# Fitting a helical minibinder to a BrnT family toxin

The surface that this binder covers on its target, a bacterial BrnT family toxin, mixes grease with charge. A short strand lies near a helix rich in glutamates, each contributing a phenylalanine, and a separate loop adds an isoleucine. The binder, 63 residues long, reaches this patch with two helices.

The target sequence: MRIKDFIWHDDTVTHIQKEHGVEPEEVEEVFTQRYLLIKAKYGRYNAMGYTINGRLLSVVFEYKGKGNIEIVTARDMSKKERKYFKKRWGGEV

The starting binder: SLNELITNLLAKQIHKLQAARKAGASKKKIGKAEKRVSRYKQALIDALGPEALAKIVKDILNQ

In silico complex, binder last:
């Protein structure tokens, strides 16, 4: 999957800012670095990775074609997700 | 490509920074945008070299 750009709905931006303290720019940074990608149900994906400043995010998105992804939600990785991320990365994260 | 993604993000942040300066946004907001612009520029320098970055920035500023 090659990502070129992002689709942001206003209610998504408001939700992640208020409920999770996540800025859209932090979400976008995850995709500029190495990240773990997990296919979810109904055409959704979960990307797990770092912001530029080292914050660990879990990002749910839909692929909309032509390199565009629509962000569904984003938050800090849970404890369970960080353990999974570390194992998948071979402890070198 | 990753360079195409970073170029799109650089353009967005440059335009956001210009708008924030024109609107008189807080120094904190301006500083965050400046930091992101600098990081995306450096990533493109590392990947493509400074001459390619200069052309990309020129094109963004002419939008």
């Amino acid at each position: 999957m090659r990502i070129k750009d992002f689709i942001w709905h206003d209610d998504t931006v408001t939700h992640i800012q208020k409920e999770h303290g996540v800025e859209p720019e932090e979400v976008e940074e995850v995709f500029t670095q190495r990240y773990l990608l997990i296919k979810a149900k109904y055409g959704r994906y979960n990307a797990m990775g770092y912001t530029i400043n080292g914050r660990l995010l879990s990002v749910v998105f839909e692929y909309k074609g032509k390199g565009n992804i629509e962000i569904v939600t984003a938050r800090d990785m849970s404890k369970k997700e960080r353990k999974y991320f570390k194992k998948r990365w071979g402890g070198e994260v | 490509s990753l360079n195409e993604l970073i170029t799109n993000l650089l353009a967005k942040q440059i335009h956001k920074l210009q708008a924030a300066r024109k609107a008189g946004a807080s120094k904190k907001k301006i500083g965050k945008a400046e930091k992101r612009v600098s990081r995306y520029k450096q990533a493109l320098i590392d990947a493509l070299g400074p001459e390619a970055l200069a052309k990309i920035v020129k094109d963004i500023l002419n939008q």

The binder's first helix meets the target from Ile3 to Phe6, where a loop runs into the strand, and also touches Glu25, Glu28, Phe31 and Thr32 on the target's helix. Its second helix reaches target Glu25 and Glu29 and the loop around Ile52.

Structures and binding changes alike are computed rather than measured, reflecting a model's assessment of each variant's interface. Each step makes a mutation in the current lead, the best design so far, which at first is the starting binder.

## The hydrophobic contacts on both helices

Step 1 is I6T, after which predicted binding to the target is reduced. Ile6, on the binder's first helix, rests against target Thr32, whereas threonine only grazes it. The smaller, more polar side chain probably offers too little surface to keep that packing.

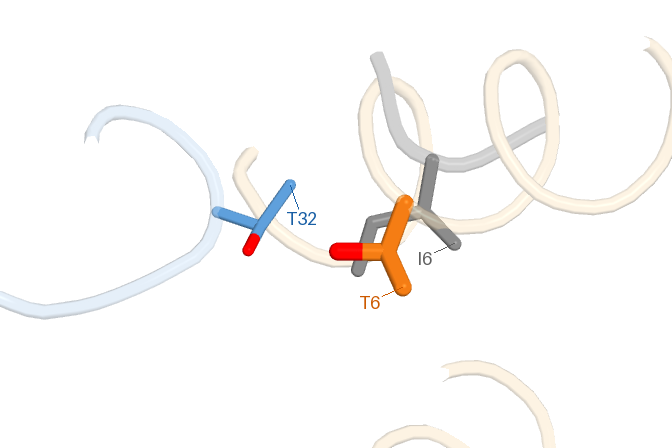
I6T beside target Thr32, with the old side chain in gray, the new one in orange and the target in blue. In every panel, a dashed line is a polar contact in that particular model; a bond that most other predictions lack is treated as absent in the text.

Step 2, Y40I, brings a large loss of predicted affinity. Tyr40, on the binder's second helix, lies against target Ile52. The variant cannot be placed reliably on the target, so its contacts are unknown, but a short, branched side chain may lack the ring's reach.

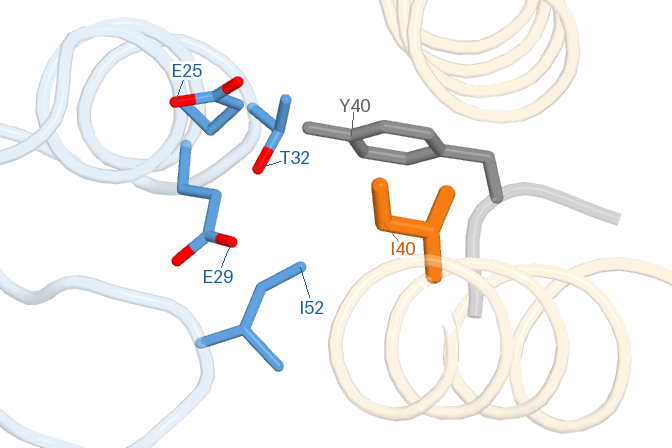
Y40I with target Glu25, Glu29, Thr32 and Ile52.

In step 3, L5V is highly detrimental to modelled binding. Leu5, on the binder's first helix, nestles among target Ile3, Lys4, Phe6 and Phe31, and with valine no convincing complex emerges. Valine is shorter and less comfortable in a helix, and it may leave this hydrophobic niche underfilled.

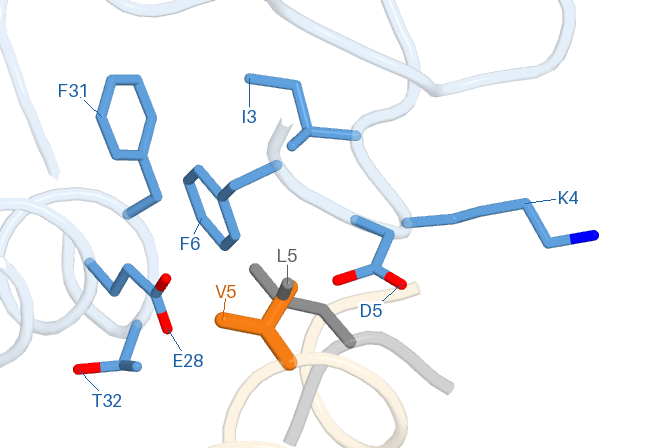
L5V among target Ile3, Lys4, Phe6, Phe31 and their neighbors.

For step 4, the model suggests that Y40K leaves affinity far lower than before. The binder gives up the ring that lay on target Ile52, and its placement becomes uncertain. Lysine has length, but a flexible chain with a charged tip is probably a poor substitute for a flat ring.

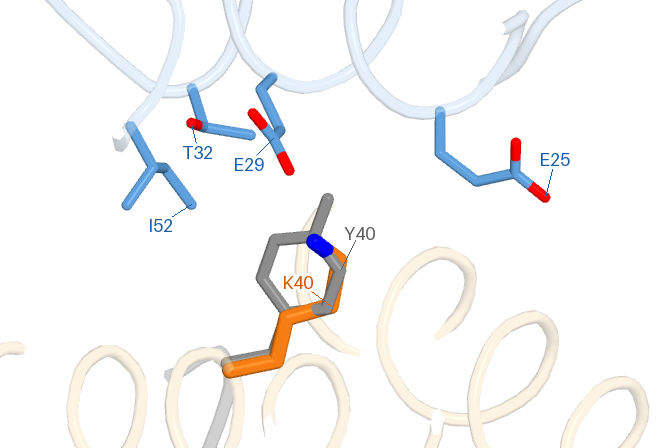
Y40K overlaid on the earlier design's pose, near target Glu25, Glu29, Thr32 and Ile52.

Carrying L9V in step 5, the binder is predicted to interact more weakly than the current lead. Leu9, a turn along from Leu5 on the binder, presses against target Phe6 and Glu28. Valine merely brushes these and Thr32, which suggests it is too short. Binder Tyr40 gains a contact with target Thr32, but that does not make up the difference.

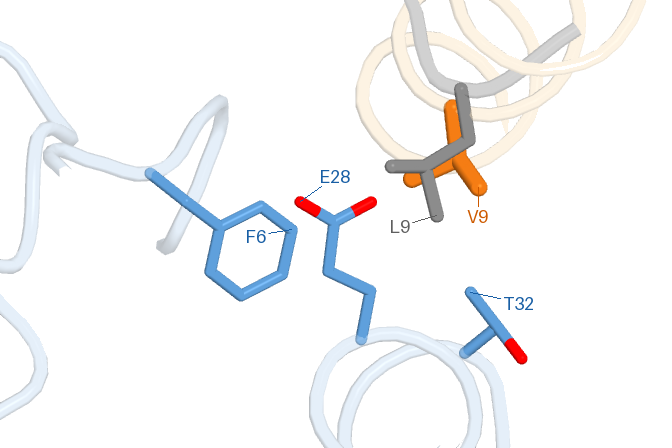
L9V facing target Phe6, Glu28 and Thr32.

## Along the strand and the acidic helix

After N8D, step 6, computed binding is sharply reduced. Asn8, on the binder's first helix, hydrogen bonds to the backbone of target Lys4, while the variant has no dependable bound arrangement. Aspartate lacks the amide's hydrogen bond donor and brings negative charge near target Asp5, and either could be the cause.

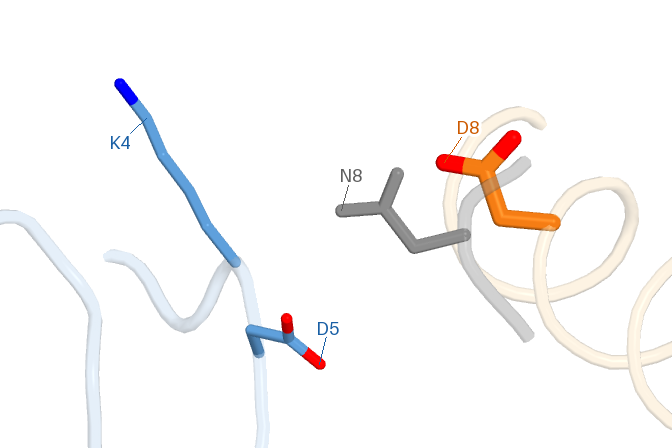
N8D next to target Lys4 and Asp5.

Step 7, R36N, gives a steep drop in predicted affinity. Arg36, on the binder's second helix, lies along target Glu25 and forms a salt bridge with Glu29. The model cannot settle on a complex with asparagine, which is neutral and plausibly too short to span these glutamates.

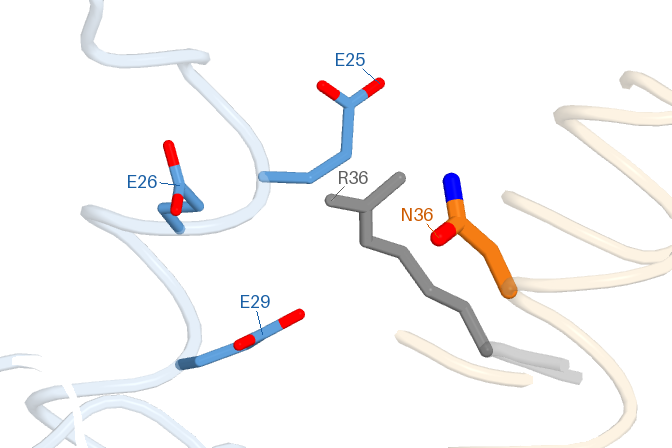
R36N opposite target Glu25, Glu26 and Glu29.

As far as predicted binding goes, L9Y in step 8 is very harmful. Binder Leu9 fits against target Phe6 and Glu28, but no trustworthy fit is found with tyrosine. Since valine seemed too small, this bulky ring hints at an upper size limit too.

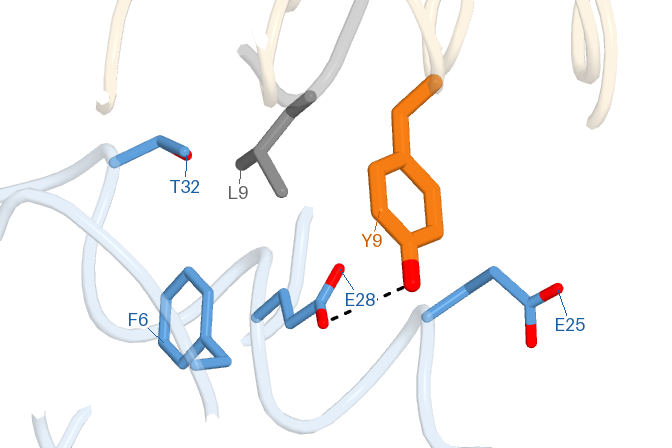
L9Y with target Phe6, Glu25, Glu28 and Thr32.

In step 9, the model puts affinity after R36P far below where it was. The binder loses the arginine that engaged target Glu25 and Glu29, and its position is left unresolved. Proline also lacks the backbone hydrogen that helices use for bonding, so it may distort the second helix.

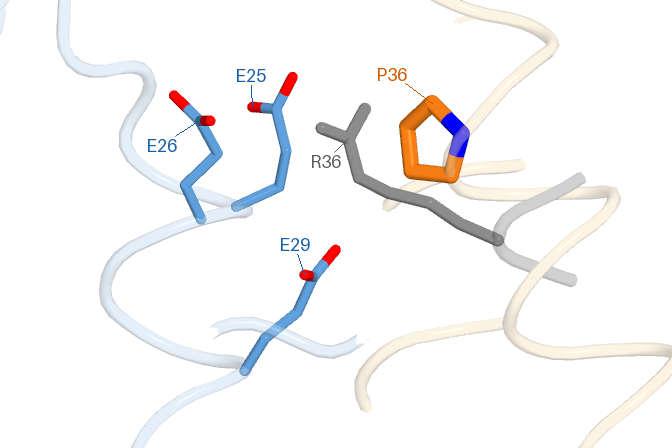
R36P across from target Glu25, Glu26 and Glu29.

With Y40M in step 10, the binder is expected to hold the target much more weakly than the current lead does. Methionine replaces the ring against target Ile52, and no clear binding mode results. Taken with isoleucine and lysine, this suggests that neither greasiness nor length replaces tyrosine's shape, though its modest contact hardly explains such large losses.

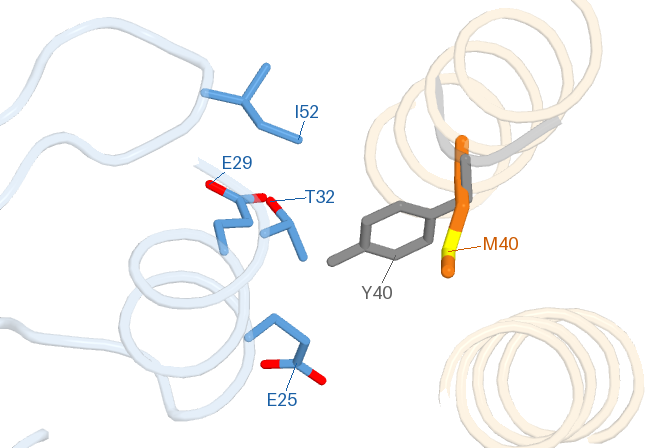
Y40M overlaid on the earlier design's pose, with target Glu25, Glu29, Thr32 and Ile52.

## Around target Asp5, Phe6 and Glu28

Predicted binding falls after K12N, step 11. Lys12, on the binder's first helix, links the target's strand and helix through salt bridges to Asp5 and Glu28. Asparagine makes neither and scarcely reaches Asp5, so lost charge and length are the likely causes.

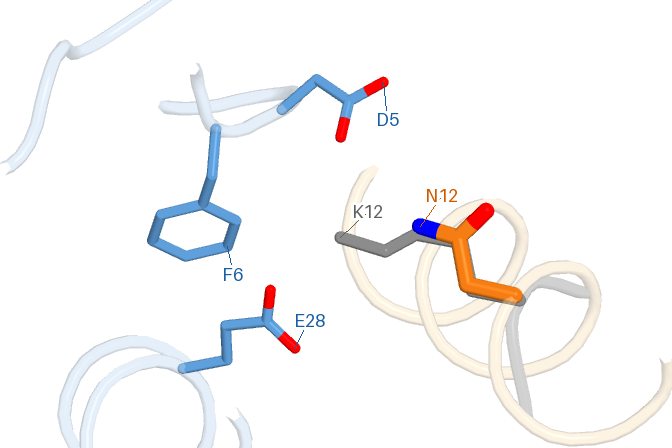
K12N near target Asp5, Phe6 and Glu28.

Step 12, K12L, means a heavy loss of computed affinity. Leucine cannot pair with target Asp5 and Glu28 as lysine does, and the variant finds no reliable seat. A hydrophobic group between carboxylates is probably even less welcome than polar asparagine.

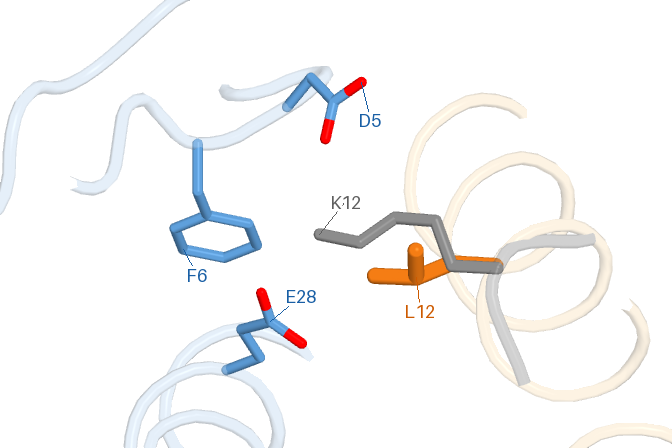
K12L overlaid on the earlier design's pose, by target Asp5, Phe6 and Glu28.

For modelled binding, step 13's L9H is strongly detrimental. Leucine's packing against target Phe6 and Glu28 gives way to a complex too uncertain to read. Histidine's rigid, polar ring may be a mismatch in both shape and chemistry.

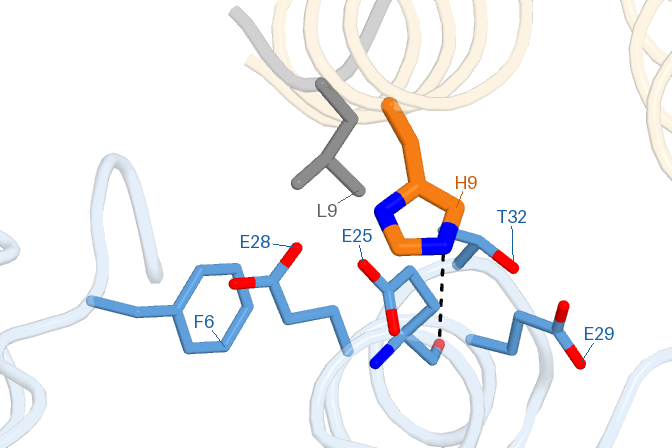
L9H with target Phe6, Glu28, Thr32 and nearby glutamates.

The model suggests that L9K, step 14, leaves affinity much lower than before. Lysine might seem a natural partner for target Glu28, but no credible bound structure appears. Binder Leu9 also touches target Phe6, and that compact, nonpolar fit seems to matter more than a possible charge pair.

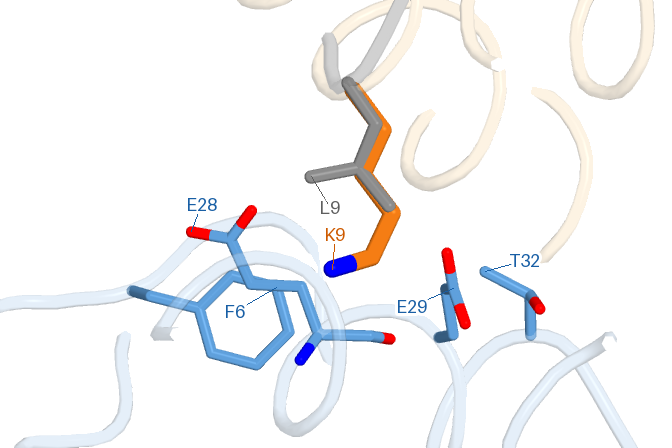
L9K overlaid on the earlier design's pose, with target Phe6, Glu28, Glu29 and Thr32.

## Where the target's loop enters its strand

Carrying N8Q in step 15, the binder forms a predicted interaction that roughly matches the current lead's. Glutamine keeps the hydrogen bond to the backbone of target Lys4 and adds one to Asp5, supporting the idea that the amide is what counts.

Elsewhere, binder Glu4 moves its salt bridge from target Lys4 to Arg2, and both it and binder Leu5 stop packing against Lys4. Leu5 picks up target Thr32, and binder Tyr40 hydrogen bonds to target Glu29. These gains and losses may cancel, and the mutation is not kept.

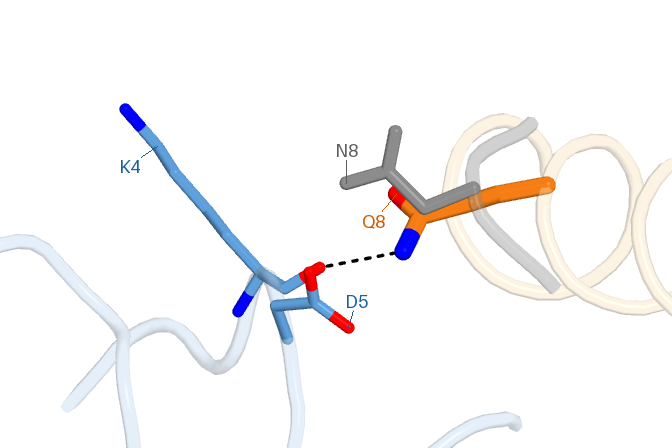
N8Q alongside target Lys4 and Asp5.

After L5W in step 16, predicted binding is greatly reduced. Tryptophan is probably too large for leucine's niche among target Ile3, Lys4, Phe6 and Phe31, although the model offers no firm placement to confirm it. The starting binder remains the current lead.

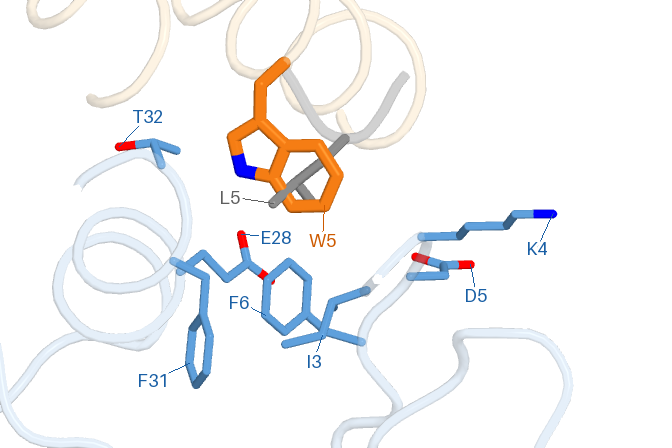
L5W amid target Ile3, Lys4, Phe6, Phe31 and their neighbors.

## The Ile52 loop and the face of the target helix

Step 17, R39Y, brings a large gain in predicted affinity. Arg39, on the binder's second helix, leans on target Ile52 and hydrogen bonds to Asn53. Tyrosine keeps the Ile52 contact and loses the hydrogen bond, so the contacts alone do not explain the gain. Perhaps a rigid ring covers isoleucine better than a flexible, charged chain. The R39Y variant becomes the current lead.

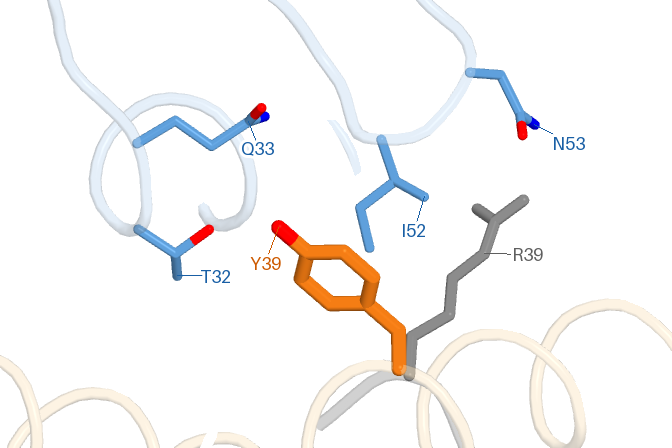
R39Y with target Thr32, Gln33, Ile52 and Asn53.

Added in step 18, R36Y is beneficial for modelled binding. In the current lead, binder Arg36 forms salt bridges with target Glu23 and Glu29 and lies along Glu25. Tyrosine instead packs against both Glu25 and Glu29 and hydrogen bonds to Glu29, while binder Lys32 gains packing and a salt bridge with target Glu25.

Unlike asparagine or proline, tyrosine combines reach with a hydrogen bond donor, and the lysine may take over the job of pairing charges. The current lead is now R36Y+R39Y.

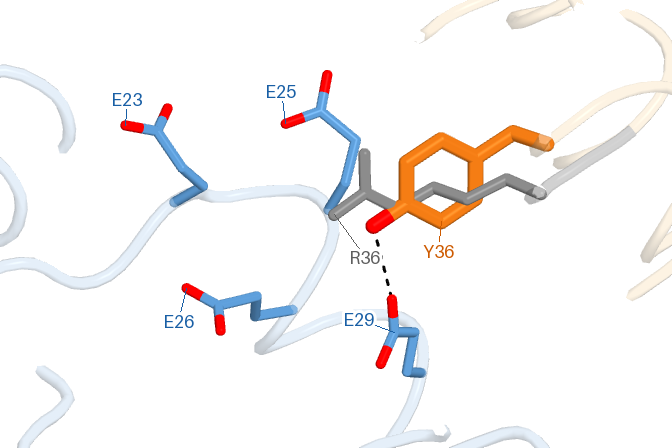
R36Y facing target Glu23, Glu25, Glu26 and Glu29.

In step 19, the model suggests that L9F leaves affinity far below the current lead's. Binder Leu9 still sits against target Phe6 and Glu28, whereas the phenylalanine variant cannot be positioned with any certainty. This ring is nonpolar, so size or shape is the likelier problem, and leucine stays.

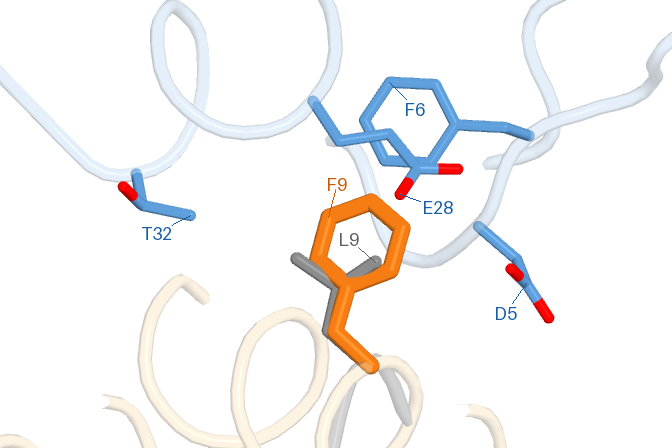
L9F overlaid on the earlier design's pose, near target Asp5, Phe6, Glu28 and Thr32.

## What this surface wants from a binder

The best design overall is R36Y+R39Y, which has a confidently modelled interface and is predicted to bind far better than the start.

Its sequence: SLNELITNLLAKQIHKLQAARKAGASKKKIGKAEKYVSYYKQALIDALGPEALAKIVKDILNQ

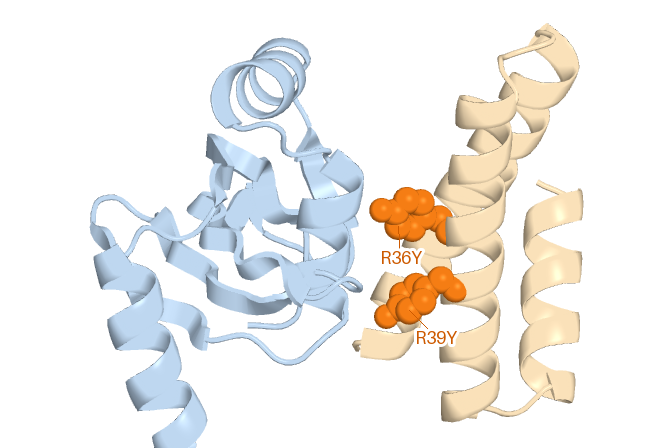
The whole final complex, with the target pale blue, the binder pale orange and the R36Y+R39Y side chains as orange spheres.

On the binder's first helix, the predictions favor closely fitted aliphatic side chains: Leu5 against target Ile3, Phe6 and Phe31, Leu9 against Phe6 and Glu28, and Ile6 against Thr32. Beside these they favor an amide at binder position 8, asparagine or glutamine, for the backbone of target Lys4. Position 12 does best with a long, positive lysine, which in the final design pairs with target Glu28.

On the second helix, they favor tyrosine at position 39 over target Ile52 and at position 36 across Glu25 and Glu29, with binder Lys16 and Lys32 supplying salt bridges to the acidic patch. Binder Tyr40 also looks worth keeping. Every replacement tried sharply lowers predicted binding, although it is no longer among the final design's contacts and its role may be indirect.

The predictions argue against shrinking or enlarging either leucine, putting charge at position 9 or an acid at 8, stripping the charge from 12, and using a short side chain or proline at 36. Even on this acidic surface, they can favor a well-placed tyrosine over an arginine.